The binder covered a largely helical surface of the NIF system FeS cluster assembly NifU N-terminal domain-containing protein from Katanobacteria, where hydrophobic side chains lay among many charged ones, mostly acidic. All structures and binding effects described here were computed, and none was measured.

Target sequence: MNDIYQEELMDIYKNPARRGSLDDANASTSQSNPMCGDDISVQLKIEDGVVKDAKFHGSACMVSIVSSEILLDYLVGKTLEEVKSISKEKLLEMLNLNLTTSRIGCATLALGAVHNAVTEYEEK

Starting binder, a 116-residue nanobody: QLQLVESGGGLVQAGGSMRLSCAASGTGSIRWMGWHRQAPGKQRELVAKIIYRITIYDDSVKGRFTISRDNTKNTVYLQMNSLKVEDTAVYYCAAEIKSRGIYDYWGQGTQVTVSS

Residues are numbered sequentially along each chain, without an antibody scheme, and all substitutions were in the binder. At the start, Arg31 in CDR1 formed a salt bridge with target Asp11. CDR2 laid isoleucines against target Ile12, Ile70, Tyr74 and Met94, while Ser99 in CDR3 hydrogen-bonded to the backbone of target Asn15. Each trial was built on and compared with the best design so far, called the parent.

## Trial 1: positions 52 and 102

Glycine in place of Tyr52, with threonine in place of Ile102 — predicted effect: favorable for binding. In CDR2, Tyr52 had rested against target Glu8 and Asp11 and hydrogen-bonded to the latter, whereas glycine only grazed target Gln6 and Glu8. Position 102 in CDR3 had no steady contact before or after. Removing the ring may have let CDR2 settle better, but the substitutions were not tested separately. Both were carried forward.

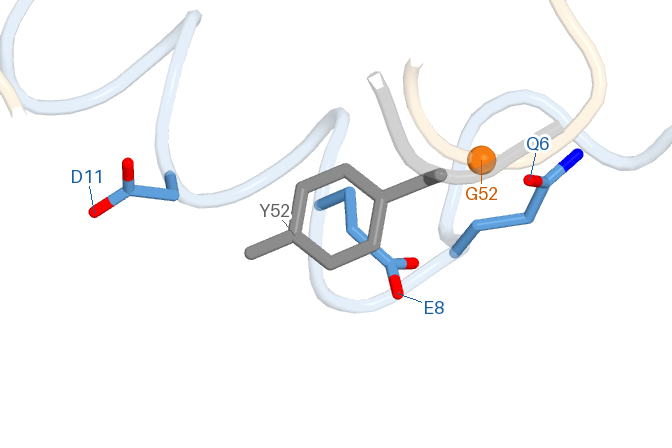
Glycine in place of Tyr52, with the old side chain in gray, the new residue in orange and target Gln6, Glu8 and Asp11 in blue. Here and below, any dashes link polar atoms that lie close in one sampled model; the discussion ignores those that don't recur across predictions.

## Trial 2: position 97

With leucine in place of Ile97, the binder showed a large predicted gain in affinity over the parent. Neither side chain at this CDR3 position held a steady contact with the target, so the effect was presumably indirect, perhaps through loop shape. Binder Arg31 gained packing and a hydrogen bond to the backbone at target Asp11, and binder Ile51 moved from target Ile12 to Ile70, which binder Trp32 left. The leucine was kept.

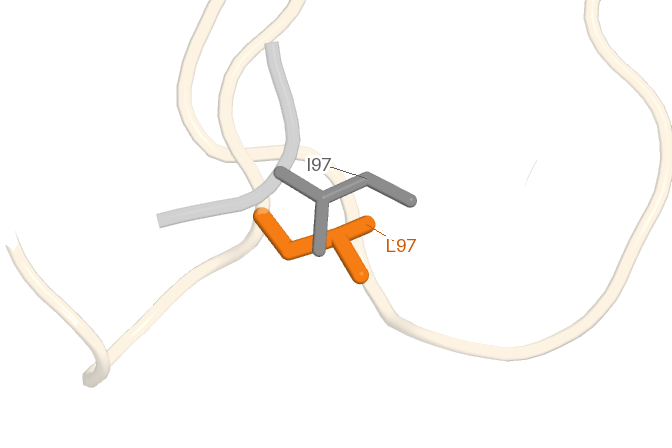
Leucine in place of binder Ile97, with no target residue close enough to be drawn.

## Trial 3: position 56

When glutamate was introduced in place of Ile56, binding was predicted to weaken greatly. This CDR2 isoleucine had lain against target Tyr74 and Met94, and the variant could not be placed reliably on the target. A carboxylate is costly to strip of water and probably suited that hydrophobic patch poorly. The parent stood.

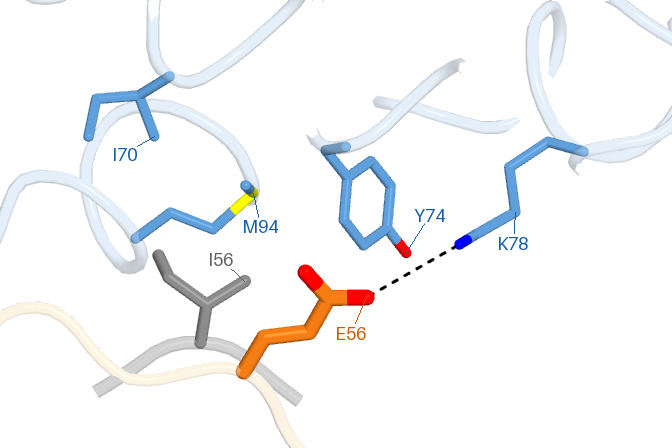
Glutamate in place of Ile56, with target Ile70, Tyr74, Lys78 and Met94.

## Trial 4: positions 31 and 54

In this binder, lysine in place of Arg31 and phenylalanine in place of Ile54 sharply reduced predicted binding. Arg31 had formed salt bridges with target Asp11 and Glu69 and leaned on Ile12; lysine kept only the hydrogen bond to the backbone of target Asn15. In CDR2, phenylalanine extended the packing from target Leu9 to Glu8, Ile12 and Leu97. Positive charge alone may not have replaced arginine's broad guanidinium group, though the ring could also have been costly. Neither was kept.

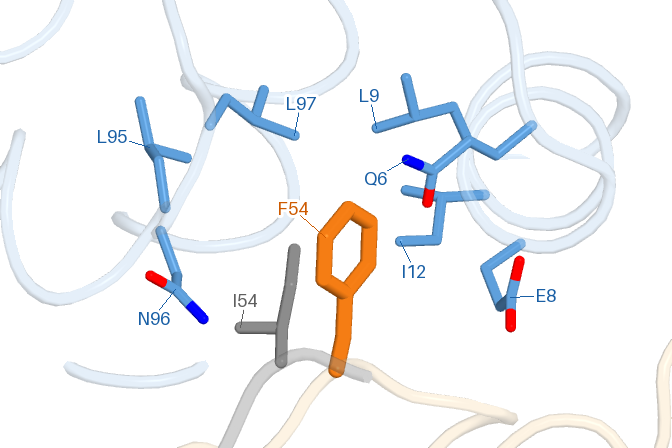
Phenylalanine in place of Ile54, with target residues including Glu8, Leu9, Ile12 and Leu97.

## Trial 5: positions 53 and 99

The binder with serine in place of Arg53 and histidine in place of Ser99 was a weaker predicted hit than the parent. In CDR2, Ser53 preserved a backbone hydrogen bond to target Gln6 and added one through its side chain. Ser99 had hydrogen-bonded to target Asp11 and Asn15, but histidine merely brushed Asn15. Its larger ring may have fitted poorly there. The pair was dropped.

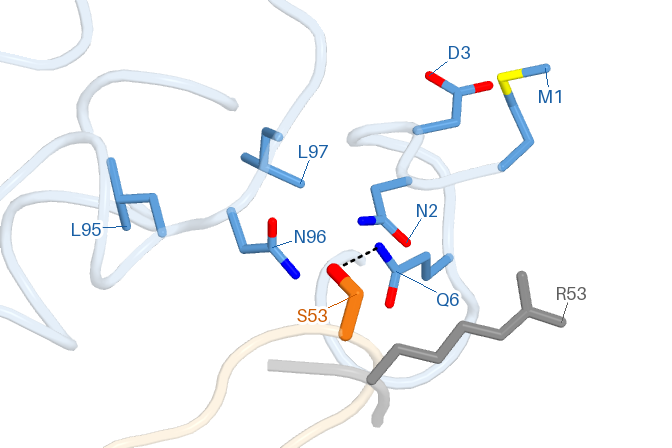
Serine in place of Arg53, with target residues including Asn2, Asp3 and Gln6.

## Trial 6: positions 98 and 99

Arginine in place of Lys98, with histidine in place of Ser99 — predicted effect: strongly unfavorable for binding. In CDR3, Lys98 had stretched along target Glu7, Glu8 and Asp11, forming a salt bridge with Glu7. Arginine paired with target Asp11 instead, and His99 engaged only target Asn15. The charge was conserved, so a poorer fit of the bulkier pair seemed likely. The parent was retained.

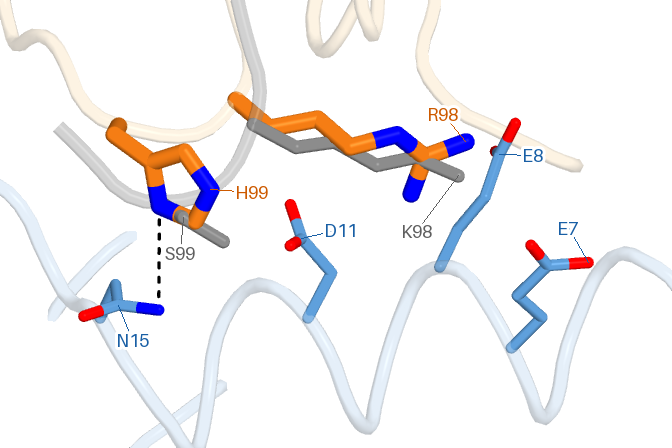
Arginine in place of Lys98 and histidine in place of Ser99, with target Glu7, Glu8, Asp11 and Asn15.

## Trial 7: position 98

After alanine was put in place of Lys98, the binder showed a large loss in computed affinity. Alanine made only glancing contact with target Asn15 and Ala17, and the salt bridge to target Glu7 was gone. The binder shifted, bringing its Glu96 near the like-charged target Asp73. This lone substitution suggested that lysine's reach and charge helped position CDR3 on the acidic helix. Lysine stayed.

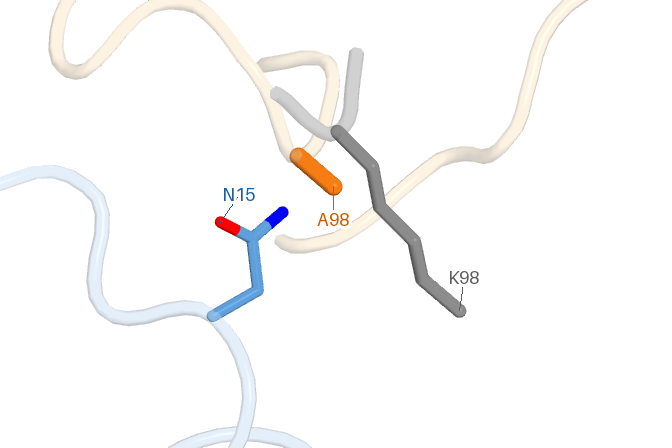
Alanine in place of Lys98 near target Asn15, with the old binder laid onto the new pose.

## Trial 8: position 51

With tryptophan introduced in place of Ile51, binding was expected to weaken greatly. Ile51 in CDR2 had sat against target Ile70, and no dependable arrangement of the complex emerged for the variant. Both side chains are hydrophobic, so the indole was probably too large for the space. It was discarded.

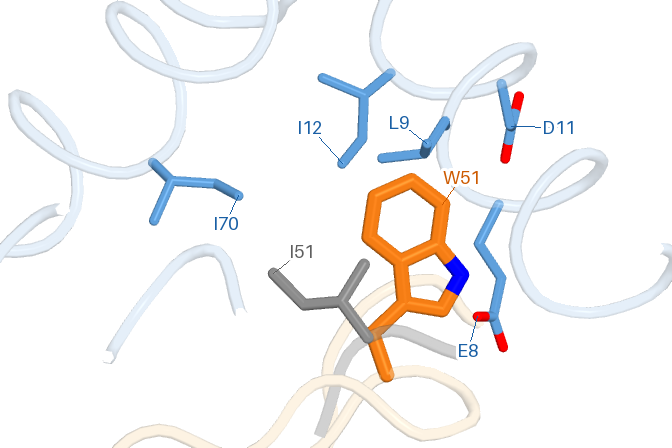
Tryptophan in place of Ile51, with target Glu8, Leu9, Asp11, Ile12 and Ile70.

## Trial 9: positions 53 and 99

Serine in place of Arg53 and glycine in place of Ser99 boosted predicted binding. Where arginine had rested against target Gln6, Ser53 hydrogen-bonded to target Asn2 and Gln6 and kept the backbone bond. Gly99 gave up serine's hydrogen bonds and scarcely reached target Asn15, while binder Thr102 gained contact with target Arg18.

This design differed from that of trial 5 only at position 99, so glycine was favored over histidine there, perhaps because small size or flexibility mattered more than hydrogen bonding. Both substitutions were carried forward.

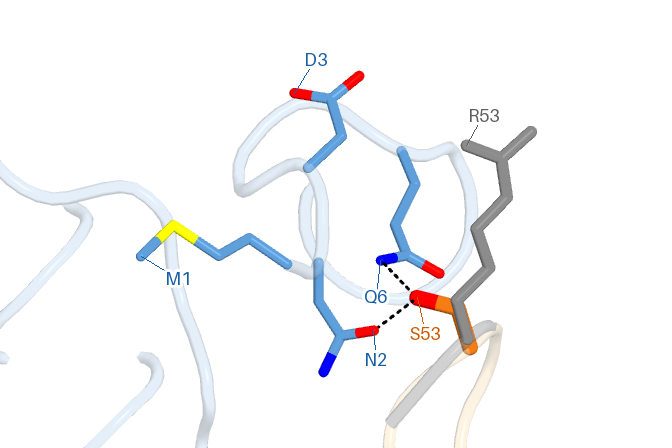
Serine in place of Arg53, with target Met1, Asn2, Asp3 and Gln6.

## Trial 10: positions 51 and 55

The binder with threonine in place of Ile51 and phenylalanine in place of Thr55 was a much weaker predicted hit than the parent. Thr51 lost the packing against target Ile70 and only skimmed Glu8 and Ile12. Position 55, also in CDR2, hardly met target Met94 in either form. Lost hydrophobic contact at position 51 was a plausible cause, though not an isolated one. Neither was kept.

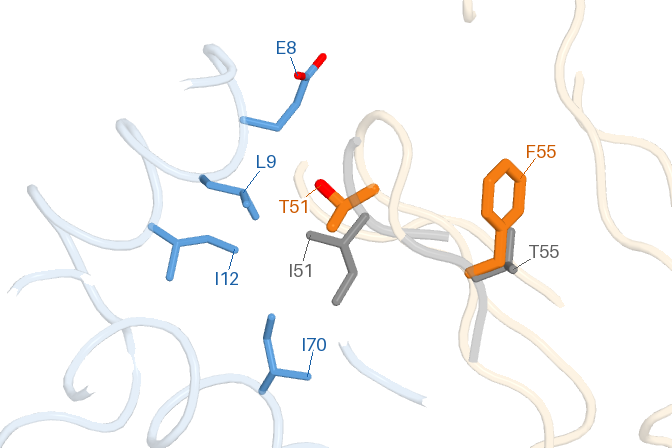
Threonine in place of Ile51 and phenylalanine in place of Thr55, with target Glu8, Leu9, Ile12 and Ile70.

## Trial 11: positions 53 and 96

Tyrosine in place of both Ser53 and Glu96 — predicted effect: strongly unfavorable for binding. Tyr53 spread over the target's N-terminus, trading serine's side-chain hydrogen bonds for bonds to the backbone of target Asn2, Asp3 and Ile4. In CDR3, Tyr96 removed a negative charge from beside target Glu69 and Asp73. These changes looked helpful and did not explain the result, although binder Leu46 and Ile51 lost their hold on target Tyr74 and Ile70. The parent stood.

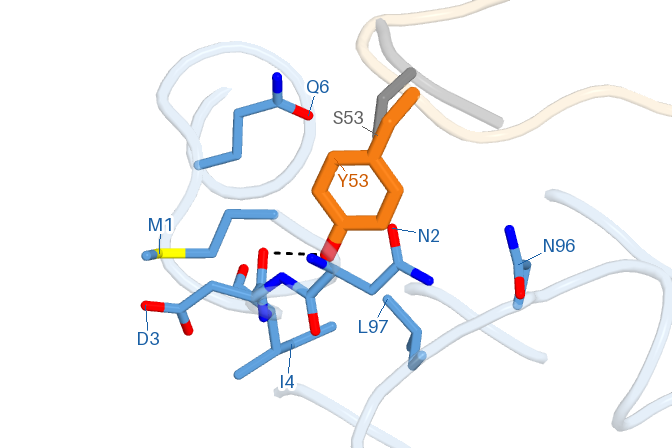
Tyrosine in place of Ser53, with target residues including Met1, Asn2, Asp3, Ile4 and Gln6.

## Trial 12: positions 58 and 96

With glutamate in place of Asp58 and aspartate in place of Glu96, the binder showed a loss in modelled affinity. In CDR2, Glu58 kept the salt bridge to target Lys78 and remained near target Glu82. The shorter Asp96 withdrew from target Glu69 and Asp73, which should have eased repulsion, while binder Thr102 left target Arg18. The contacts offered no clear explanation, and both substitutions were dropped.

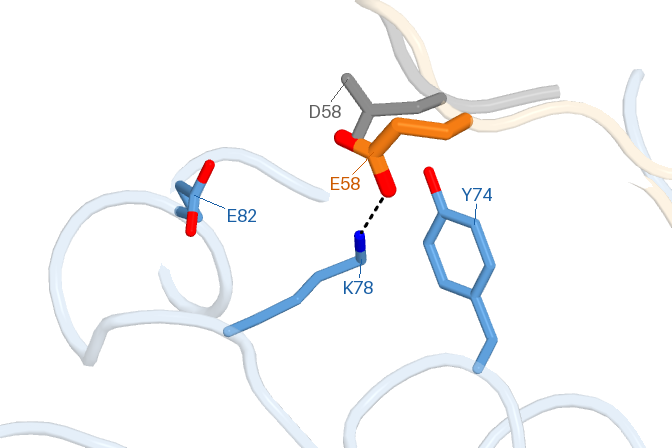
Glutamate in place of Asp58, with target Tyr74, Lys78 and Glu82.

## Trial 13: positions 31 and 98

When tyrosine was introduced in place of Arg31 and histidine in place of Lys98, binding was predicted to weaken greatly. Tyr31 still touched target Ile12 and hydrogen-bonded to Glu69, but His98 had no steady partner. The salt bridges from these positions to target Glu7, Asp11 and Glu69 disappeared and the binder shifted, probably because largely neutral rings could not complement the acidic surface. The parent was retained.

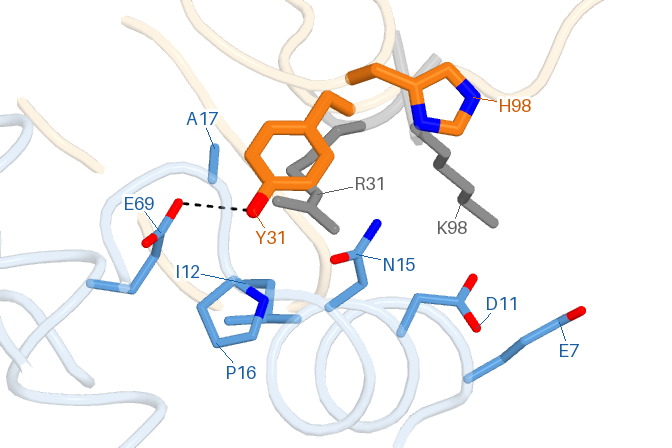
Tyrosine in place of Arg31 and histidine in place of Lys98, with target residues including Glu7, Asp11, Ile12 and Glu69.

## Trial 14: positions 31 and 52

In this binder, tyrosine in place of Arg31 and lysine in place of Gly52 sharply reduced predicted binding. The modelled complex was too uncertain for new contacts to be read. Tyrosine could not supply arginine's salt bridges, and lysine may have crowded the spot where glycine had approached target Gln6 and Glu8. Neither was kept.

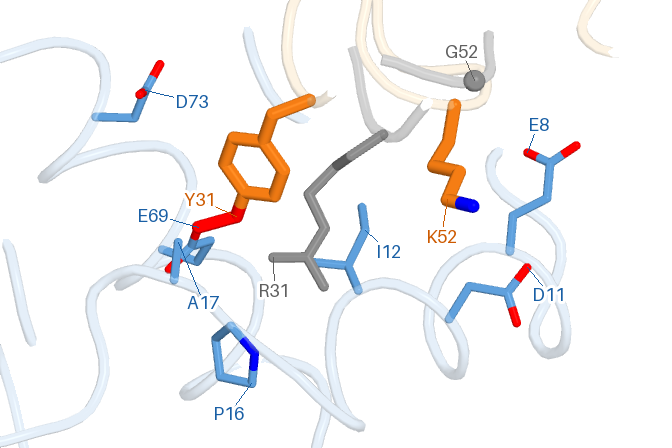
Tyrosine in place of Arg31 and lysine in place of Gly52, with target residues including Glu8, Asp11, Ile12 and Glu69.

## Trial 15: position 31

The binder with glutamine in place of Arg31 was a much weaker predicted hit than the parent. Glutamine made only faint contact with target Ile12 and Glu69, losing the salt bridges and the hydrogen bond to the backbone of target Asn15. With no other substitution present, this suggested that a shorter, neutral polar group could not span the target's acids. Arginine stayed.

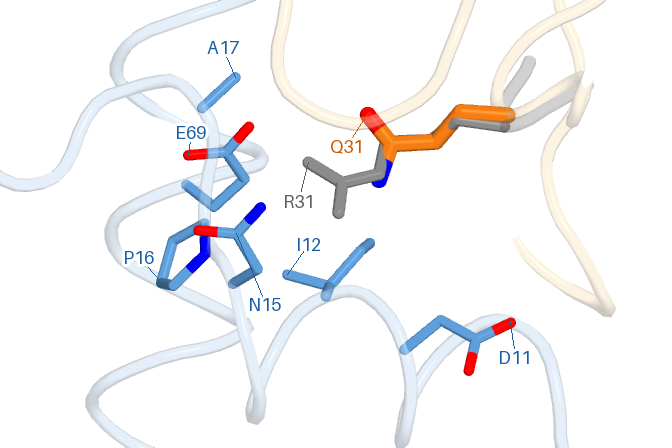
Glutamine in place of Arg31, with target residues including Asp11, Ile12, Asn15 and Glu69.

## Trial 16: position 31

Phenylalanine in place of Arg31 — predicted effect: strongly unfavorable for binding. The ring lay against target Asp11 and Ile12 but offered neither the charge nor the hydrogen-bond donors of arginine. Packing alone was apparently insufficient here, and the parent stood.

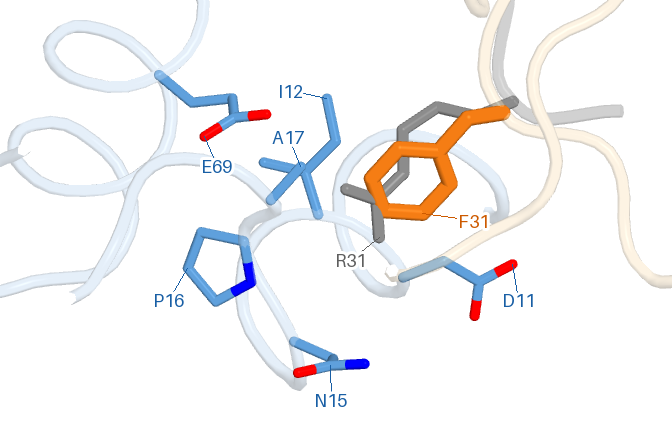
Phenylalanine in place of Arg31, with target residues including Asp11, Ile12, Asn15 and Glu69.

## Trial 17: positions 31 and 101

After tyrosine was put in place of Arg31 and phenylalanine in place of Gly101, the binder showed a large loss in computed affinity. Gly101 in CDR3 had just reached target Ala17, and the variant had no trustworthy placement. Losing arginine's salt bridges could have accounted for the result, leaving the role of Phe101 unknown. Both were discarded.

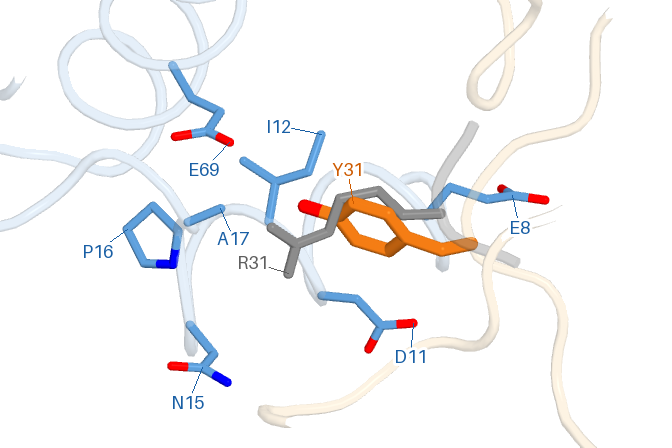
Tyrosine in place of Arg31, with target residues including Glu8, Asp11, Ile12 and Glu69.

## Trial 18: positions 31 and 101

With tyrosine introduced in place of both Arg31 and Gly101, binding was expected to weaken greatly. Tyr31 rested on target Ile12 and hydrogen-bonded to its backbone, and Tyr101 made fuller contact with target Ala17 than glycine had. These contacts apparently did not make up for the missing salt bridges to target Asp11 and Glu69. The parent was retained.

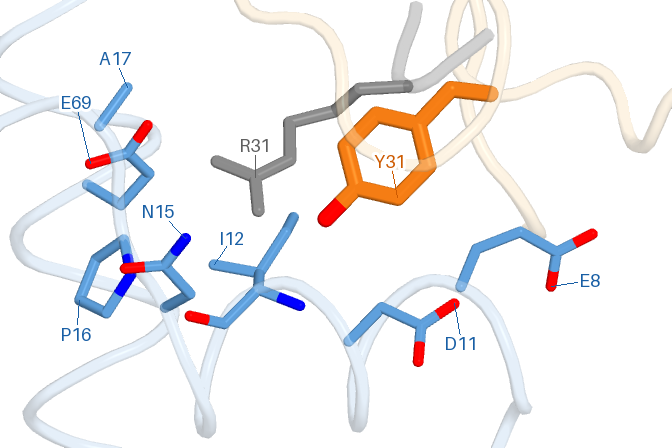
Tyrosine in place of Arg31, with target residues including Asp11, Ile12, Ala17 and Glu69.

## Trial 19: positions 51 and 98

Leucine in place of Ile51 and threonine in place of Lys98 sharply reduced predicted binding. Leu51 settled against target Glu8 and Ile12 instead of Ile70, while Thr98 lost the salt bridge to target Glu7 and only grazed Ala17. The binder shifted, as it had with alanine at position 98, so losing lysine may have been enough; leucine was not tested alone. Neither was kept.

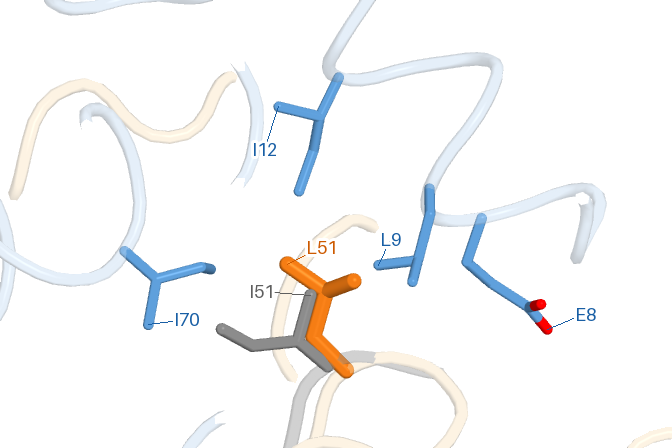
Leucine in place of Ile51, with target Glu8, Leu9, Ile12 and Ile70.

## The resulting design

The best design came from trial 9 and was predicted to bind far better than the starting nanobody, with a confidently modelled interface. It carried glycine in place of Tyr52, serine in place of Arg53, leucine in place of Ile97, glycine in place of Ser99 and threonine in place of Ile102.

Final sequence: QLQLVESGGGLVQAGGSMRLSCAASGTGSIRWMGWHRQAPGKQRELVAKIIGSITIYDDSVKGRFTISRDNTKNTVYLQMNSLKVEDTAVYYCAAELKGRGTYDYWGQGTQVTVSS

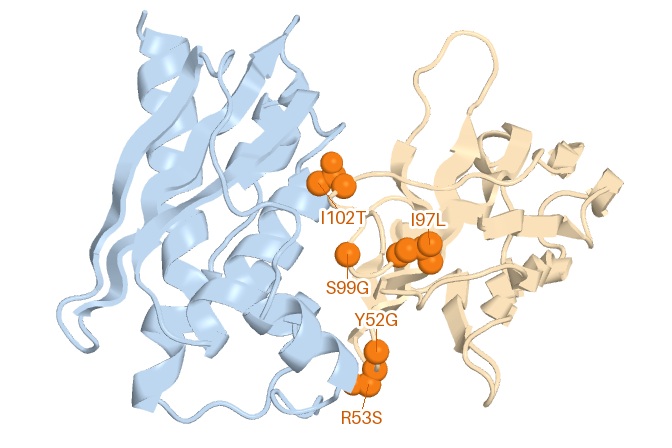
The whole final complex, with the target in pale blue, the binder in pale orange and the side chains that differ from the start as orange spheres.

## What the target wanted from a binder

The predictions favored long, positively charged side chains facing the target's acids: binder Arg31 against target Asp11 and Glu69, and binder Lys98 against target Glu7. Single substitutions supported both, and even exchanging lysine and arginine fared badly in the pairs tried. The predictions also favored medium-sized aliphatic residues in CDR2, with Ile51 on target Ile70 and Ile56 on target Tyr74. Binder Lys49, Asp59 and Lys62 formed further salt bridges to target Asp73, Lys90 and Glu93, respectively, but were never varied.

Around these anchors, the favored binder had small residues at positions 52, 53 and 99 and threonine at 102, all adopted in pairs. Leucine at binder position 97 gave a large predicted gain without any steady target contact. The predictions argued against neutral residues at binder positions 31 and 98, a negative charge at 56, a bulky ring at 51 and histidine at 99. Every variant that gained an aromatic side chain was predicted to bind more weakly than its parent, even when the ring made new contacts.